Student: Which surface of the target does this antibody Fv cover?

Tutor: It covers several strands, with adjoining loops and a helical patch, on the lipoyl-binding domain of the glycine cleavage system H-like protein from Chlamydia trachomatis serovar D. Every structure and effect on binding here comes from computation, not experiment.

Student: The target sequence is: IVKLGLSSQMREHLGNILHIDLPSLGAFIKEGEKLCILESSKSAIEVLSPVSGEVLEVNTALEDDILPVNNATESEGWFVVLQ

The starting binder is: VH: EVQLVESGGGLVQPGGSLRLSCAASGFTFSDYYMNWVRQAPGKGLEWVGEIYIKKDSYTTHYAESVKGRFTISRDDSKNSLYLQMNSLKTEDTAVYYCARDEIEVFGNLVTKYGFDPWGQGTTVTVSS VL: DIVMTQTPLSLSVTPGQPASISCKSSQSRHASSIRKYLNWVLQKPGQSPQRLIYEFKNRSSGVPDRFSGSGSGTDFTLKISRVEAEDVGVYYCMQEYSPPTFGQGTKLEIK

In silico complex, binder last:
């Protein structure tokens, strides 16, 4: 079981994040496949999964309020939990 | 000079097989995702499939119309992209283009800027 | 799969006059992300395709400034402010947000 999100270094590289397209609950995602898509002020960014697993949890609050991705990146700003 | 050159097209009967190659030069081939796109005579463009890079385990994706029959591979040491086509059908008749997906990578983060450049194309005719 | 619908499918323009090509995605969900993966491709007669516009509005290197792209929601537009003879060919929109798909193409001809 792995909780995934951005590191502070990754977030700093991308700049301010404006939106996230999260995967569906229950989807199976292979290592190296698209986990989610982020929108920054400059571009859209694919986040590729570092591991294979089924999506057990999705942080759906981020679709309504993106601020945790920017301000609490490695805590409340998590994206998904995979098994 | 950035360049892609396809080869291996030809005439083949339905049910047959054919392997296409795409030779890349003028850029660091191993850093970029690659794609195959086809165009049936008198028709529009149709995406066939893609292959990622080594750090992404060379993950591949295919259009539904070719899934299970076509296999994309690459040899980064030879700057070459391949398309193995099996169980060919008459609707597979087309000009086949390879195209580089212009990407930027930072760890597991990928930005895509579309297909540039495209190759010259190689013609595959599937006919009895 | 996301369907990209182009209008018109054929366009005949007097040299020096403007042209406008429309492209609409079938999916309003994720429209902001689809926009960031929206490209325009030109295939001139007898040639392979070439990228014209990426990220819905950015011109590729060497593309004249008479070409401009725009978009809002699911609707995208390519405009040519003054059509020239070398602009003839087939224009495709495409998206690479999810399995890449192309519009049907718009053939531009000189009247």
């Amino acid at each position: 079981i792995v909780k995934l999100g951005l590191s502070s270094q990754m977030r700093e590289h991308l700049g301010n994040i404006l939106h996230i397209d999260l995967p569906s609950l229950g989807a199976f995602i292979k290592e190296g496949e698209k986990l989610c898509i982020l929108e920054s002020s400059k571009s859209a960014i694919e986040v590729l999964s570092p591991v294979s697993g089924e999506v057990l949890e999705v942080n759906t609050a981020l679709e309504d309020d993106i601020l945790p991705v920017n301000n609490a990146t490695e805590s409340e700003g998590w994206f998904v939990v995979l098994q | 000079e950035v360049q892609l050159v396809e080869s291996g097209g030809g005439l083949v009967q339905p049910g047959g097989s054919l392997r296409l190659s795409c030779a890349a030069s003028g850029f660091t081939f191993s850093d970029y995702y690659m794609n195959w796109v086809r165009q049936a005579p008198g028709k529009g463009l149709e995406w066939v499939g893609e292959i990622y890079i080594k750090k992404d385990s060379y993950t591949t994706h295919y259009a539904e119309s070719v899934k299970g029959r076509f296999t994309i591979s690459r040899d980064d040491s030879k700057n070459s992209l391949y398309l193995q086509m099996n169980s060919l059908k008459t609707e597979d008749t087309a000009v086949y283009y390879c195209a580089r997906d212009e990407i930027e990578v930072f760890g597991n983060l990928v930005t895509k800027y579309g297909f540039d450049p495209w190759g010259q194309g190689t013609t595959v005719t599937v006919s009895s | 799969d996301i369907v990209m619908t182009q209008t018109p499918l054929s366009l005949s323009v007097t040299p020096g006059q403007p042209a406008s090509i429309s492209c609409k995605s079938s999916q309003s969900r994720h429209a902001s992300s689809i926009r960031k993966y929206l490209n325009w491709v030109l295939q001139k007669p007898g040639q392979s395709p070439q990228r014209l516009i990426y990220e819905f509005k950015n011109r590729s290197s060497g593309v004249p400034d008479r070409f401009s792209g725009s978009g809002s929601g699911t609707d995208f537009t390519l405009k040519i402010s003054r059509v020239e003879a070398e602009d003839v060919g087939v224009y495709y929109c495409m998206q690479e947000y999810s399995p890449p798909t192309f519009g049907q193409g718009t053939k531009l001809e000189i009247k």

Numbering sequentially along each chain, what does heavy T111A do?

Tutor: Heavy Thr111 only grazes target Ser43, Ala44 and Ile45. Predicted binding is essentially unchanged, so the parent sequence, our best so far, stays. Alanine still brushes the first two, suggesting that threonine adds little.

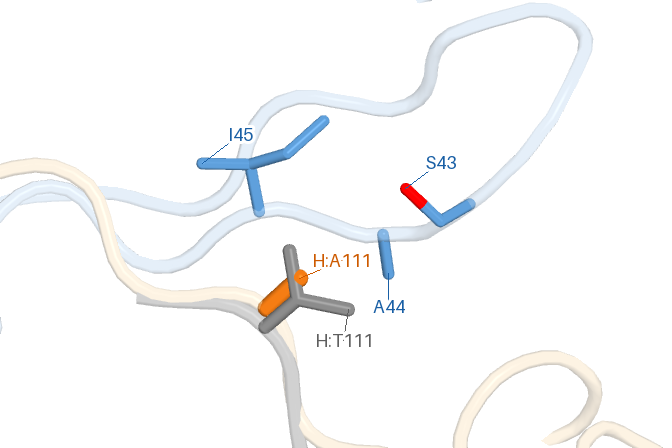
Heavy T111A, with the old side chain gray, the new one orange, and target Ser43, Ala44 and Ile45 blue. Dashes in these pictures mark polar contacts in a single prediction; the discussion ignores those that don't recur across predictions.

Student: And heavy F106T?

Tutor: Heavy Phe106 rests against target Gln9, Met10 and His13. This candidate has weaker predicted binding. Threonine makes no lasting contact, probably because it is too short to reach the helix.

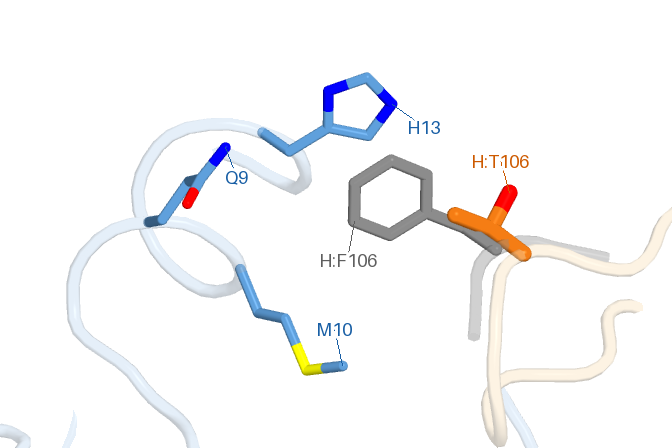
Heavy F106T beside target Gln9, Met10 and His13.

Student: What about light S98R?

Tutor: Light Ser98 skims target Lys34. Predicted binding weakens. Arginine forms a salt bridge with target Asp21, but repulsion from the similarly charged Lys34 may outweigh it.

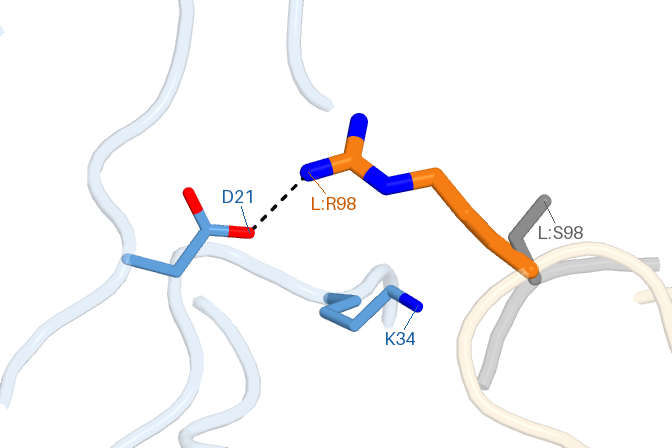
Light S98R near target Asp21 and Lys34.

Student: How do heavy L109W and V110Y fare together?

Tutor: Heavy Leu109 nestles among target Met10, Leu14, Ile45 and Val47, while heavy Val110 pairs backbones with target Glu46 and touches Leu48. Predicted binding is much weaker, and no reliable bound arrangement emerges. The larger rings may crowd this snug site, though neither edit can be blamed alone.

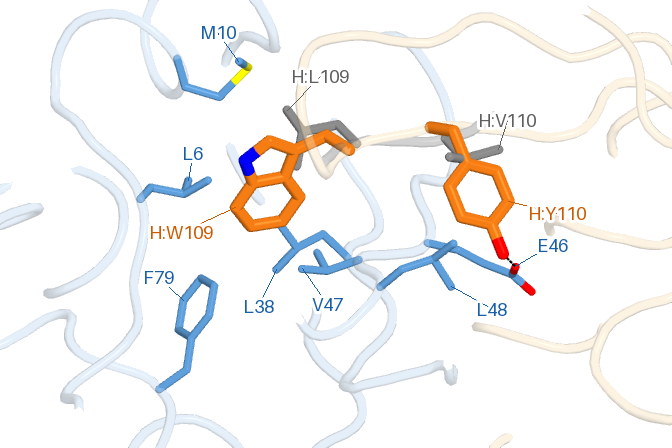
Heavy L109W and V110Y with target residues including Met10, Glu46, Val47 and Leu48.

Student: What happens with heavy D56F?

Tutor: Heavy Asp56 lies against target Leu48. Predicted binding is stronger, and this candidate becomes the parent sequence. Phenylalanine covers target Gly32 as well as Leu48, and heavy Thr59 gains a hydrogen bond to that glycine's backbone. A nonpolar ring plausibly suits the leucine better than a charge does.

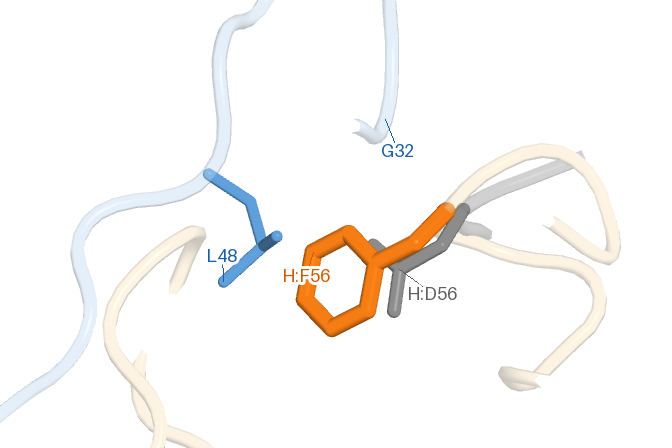
Heavy D56F beside target Gly32 and Leu48.

Student: And heavy Y33L with heavy F56V?

Tutor: Heavy Tyr33 just reaches target Leu48, and heavy Phe56 spans target Gly32 and Leu48. The pair weakens predicted binding. The new leucine has no stable contact, and valine keeps only Leu48. Lost aromatic surface may be responsible, but the edits' shares are unknown.

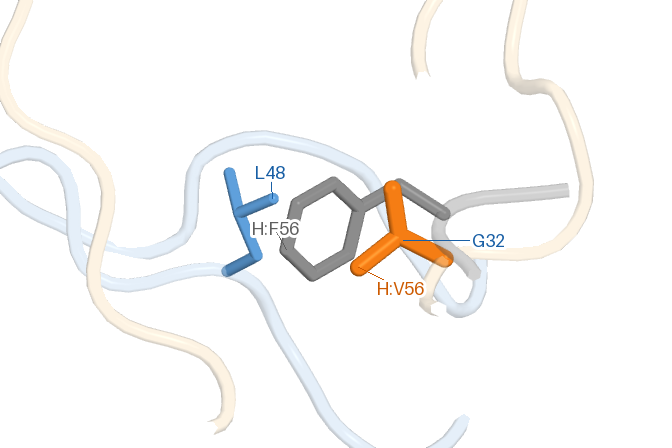
Heavy F56V beside target Gly32 and Leu48.

Student: What does heavy F106H do?

Tutor: In this parent sequence, heavy Phe106 meets target Met10 and His13. Predicted binding comes out weaker. Histidine touches the same residues, while heavy Thr59 loses its bond to target Gly32. Taken with threonine, this suggests the helix prefers a large, nonpolar partner.

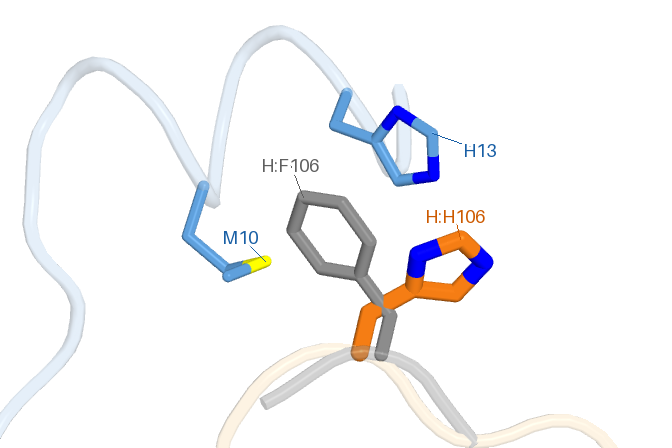
Heavy F106H near target Met10 and His13.

Student: How about heavy S57D plus light K36T?

Tutor: Heavy Ser57 brushes target Glu31, while light Lys36 hydrogen-bonds to the backbone of target Ser41 and lies along Ser43 and Ala44. Binding is predicted to be weaker. Aspartate puts a like charge near Glu31, threonine settles against target Glu39 and Ala44, and heavy Phe56 and Thr59 lose hold of target Gly32. Repulsion, shorter reach or both could be the cause.

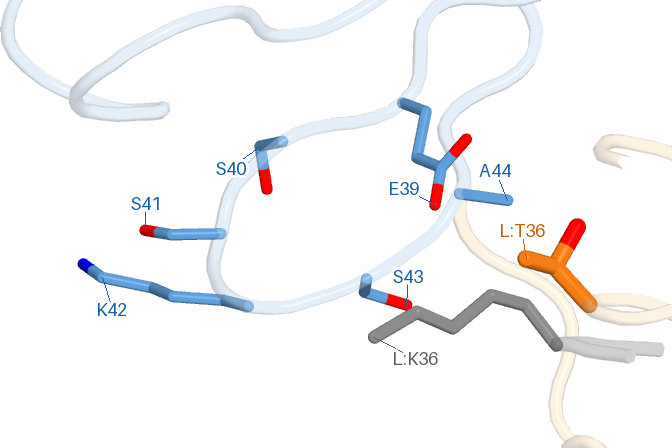
Light K36T along target Glu39 through Ala44.

Student: And light Y37H?

Tutor: Light Tyr37 sits against target Ala44 and hydrogen-bonds to its backbone. Predicted binding holds level, so the edit is not kept. Histidine retains the packing without the bond, which therefore seems dispensable, though new polar contacts nearby may compensate.

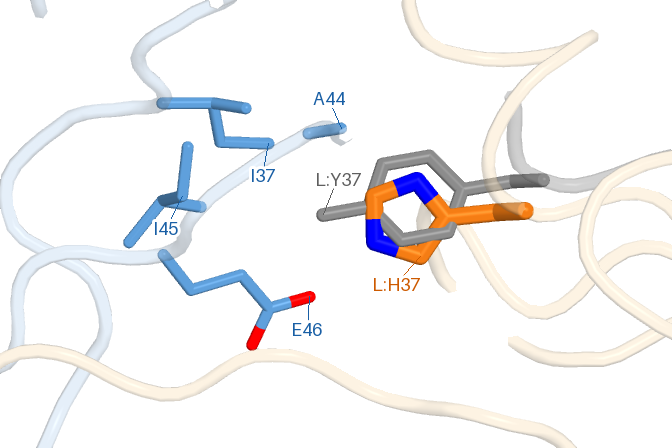
Light Y37H with target Ile37, Ala44, Ile45 and Glu46.

Student: What comes of light H30N with light S98Q?

Tutor: Light His30 touches and hydrogen-bonds to target Asp21, and light Ser98 hardly reaches target Lys34. Together the edits give stronger predicted binding, and both enter the parent sequence. Asparagine preserves the Asp21 contacts, while glutamine leans on Lys34 without arginine's charge. This candidate alone cannot divide the credit.

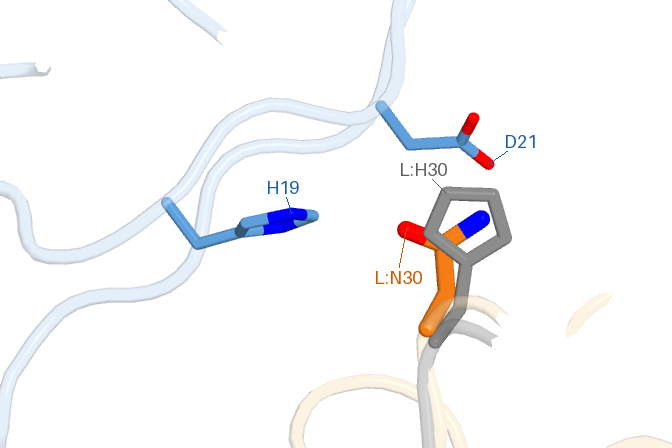
Light H30N beside target His19 and Asp21.

Student: What about the reversal, light N30H?

Tutor: Light Asn30 contacts target Asp21, including by a hydrogen bond. With histidine restored and light Gln98 retained, predicted binding is weaker, so asparagine contributes and stays. Histidine makes the same kinds of contact, and bonds elsewhere are both gained and lost, leaving the difference unexplained.

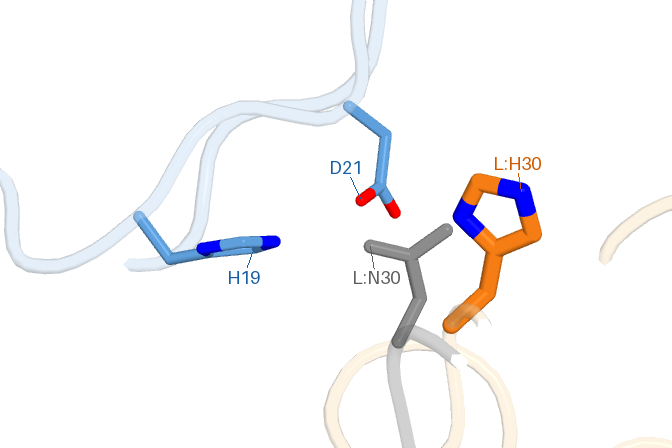
Light N30H beside target His19 and Asp21.

Student: How does heavy V110D fare?

Tutor: Heavy Val110 shares a backbone hydrogen bond with target Glu46 and rests on Leu48. Predicted binding becomes far weaker, with no dependable placement of the binder. A carboxylate probably fits poorly between an acidic side chain and a hydrophobic one.

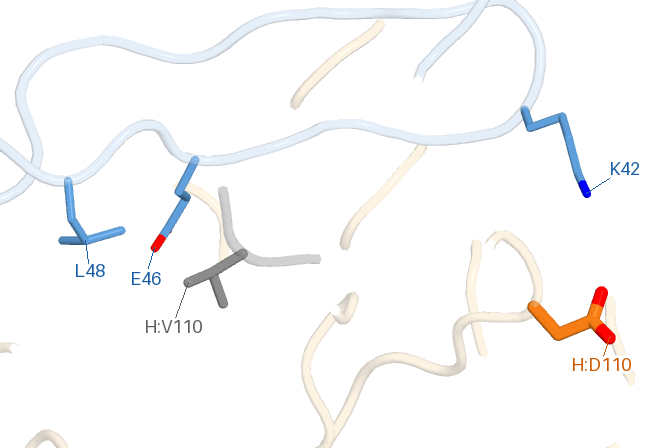
Heavy V110D, overlaid on the parent sequence's pose, with target Lys42, Glu46 and Leu48.

Student: And light S33I?

Tutor: Light Ser33 now only skirts target His19, Glu39 and Ala44. The edit strengthens predicted binding and joins the parent sequence. Isoleucine fits against target His19, Ile37 and Glu39, likely covering strand surface that serine leaves open.

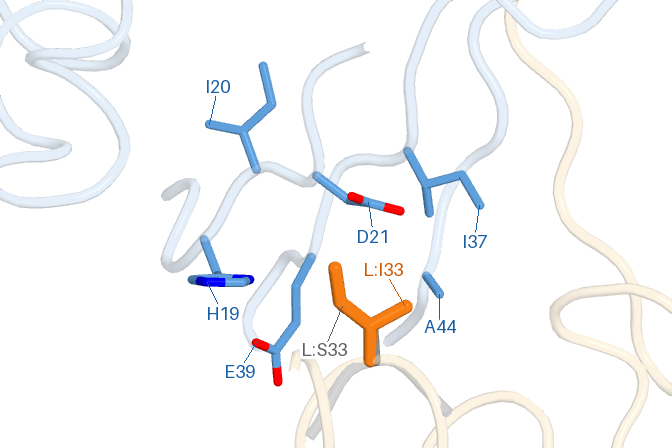
Light S33I with target residues including His19, Ile37 and Glu39.

Student: What do heavy V110Y and light N30L do together?

Tutor: Heavy Val110 meets target Glu46 and Leu48, and light Asn30 hydrogen-bonds to target Asp21. This candidate's predicted binding is much weaker. Tyrosine keeps the backbone pairing and even adds a hydrogen bond to Glu46, while leucine scarcely touches Asp21. The lost polar partner or tyrosine's bulk may be at fault, but neither edit appears alone.

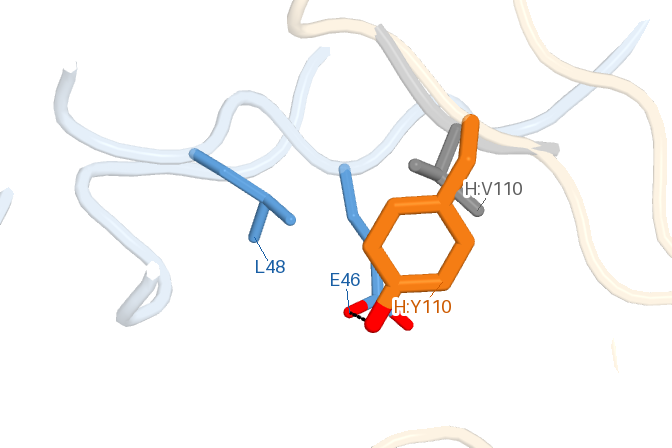
Heavy V110Y beside target Glu46 and Leu48.

Student: What about light I33F?

Tutor: Light Ile33 covers target His19, Ile37 and Glu39. Predicted binding is about the same, and isoleucine stays. Phenylalanine also reaches target Ile20, Asp21 and Leu38, but light Asn30 loses target Asp21 and light Tyr37 loses target Ile37. The gains and losses may cancel.

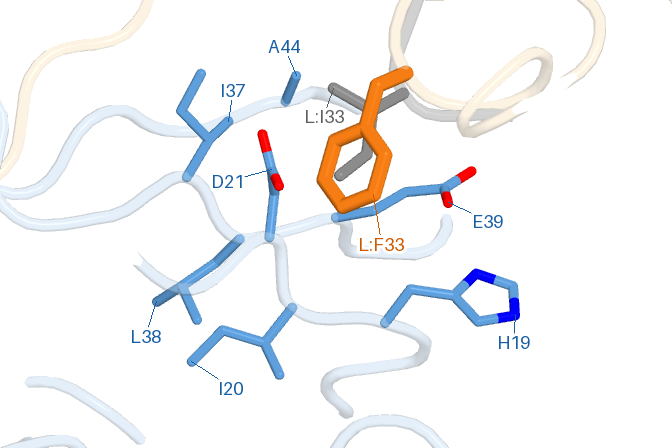
Light I33F with target residues including His19, Asp21, Ile37 and Glu39.

Student: And light Y37D?

Tutor: Light Tyr37 lies on target Ile37 and Ala44. There is no clear change in predicted binding, so the parent sequence stands. Aspartate merely grazes Ala44, which, alongside the histidine result, suggests the tyrosine is not essential.

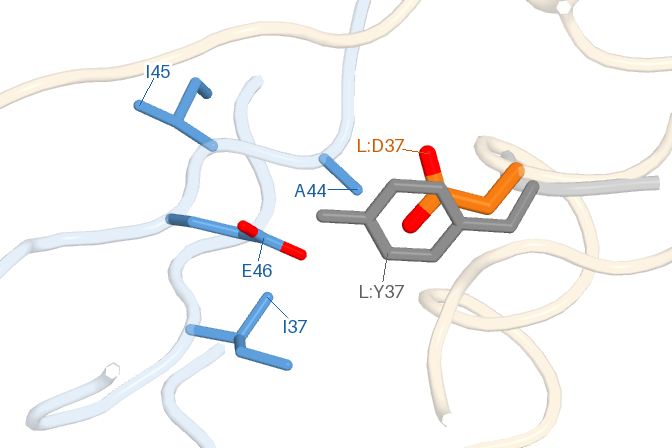
Light Y37D with target Ile37, Ala44, Ile45 and Glu46.

Student: Which candidate is best overall?

Tutor: The one carrying heavy D56F and light H30N, S33I and S98Q. Its predicted binding is much stronger than the start's, and its interface is modelled with confidence.

Its sequence is: VH: EVQLVESGGGLVQPGGSLRLSCAASGFTFSDYYMNWVRQAPGKGLEWVGEIYIKKFSYTTHYAESVKGRFTISRDDSKNSLYLQMNSLKTEDTAVYYCARDEIEVFGNLVTKYGFDPWGQGTTVTVSS VL: DIVMTQTPLSLSVTPGQPASISCKSSQSRNASIIRKYLNWVLQKPGQSPQRLIYEFKNRSSGVPDRFSGSGSGTDFTLKISRVEAEDVGVYYCMQEYQPPTFGQGTKLEIK

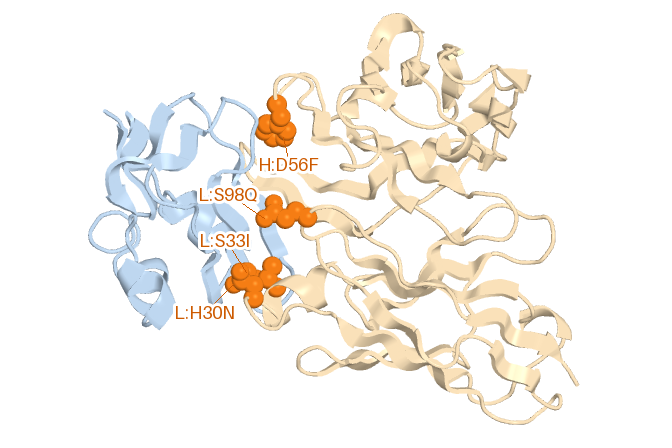
The final complex, with the target pale blue, the binder pale orange, and side chains differing from the start as orange spheres.

Student: What does this target want from a binder?

Tutor: The predictions favor a hydrophobic heavy CDR3, with Phe106 on the helix, Leu109 among nonpolar residues and a compact, uncharged Val110. Heavy Asn108 and Val110 pair backbones with the target strand, and heavy Lys112 forms a salt bridge with target Glu46, though no candidate varies Asn108 or Lys112.

Around that core, they favor an aromatic ring at heavy 56, a sizeable nonpolar side chain at light 33 and asparagine at light 30 facing target Asp21. Neutral glutamine fits at light 98, although its own contribution is uncertain. Heavy 111 and light 37 tolerate the edits tried.

They disfavor small or polar replacements at heavy 106, an acid at heavy 110, bulky rings at heavy 109 and 110 together, and new charges beside like charges on the target.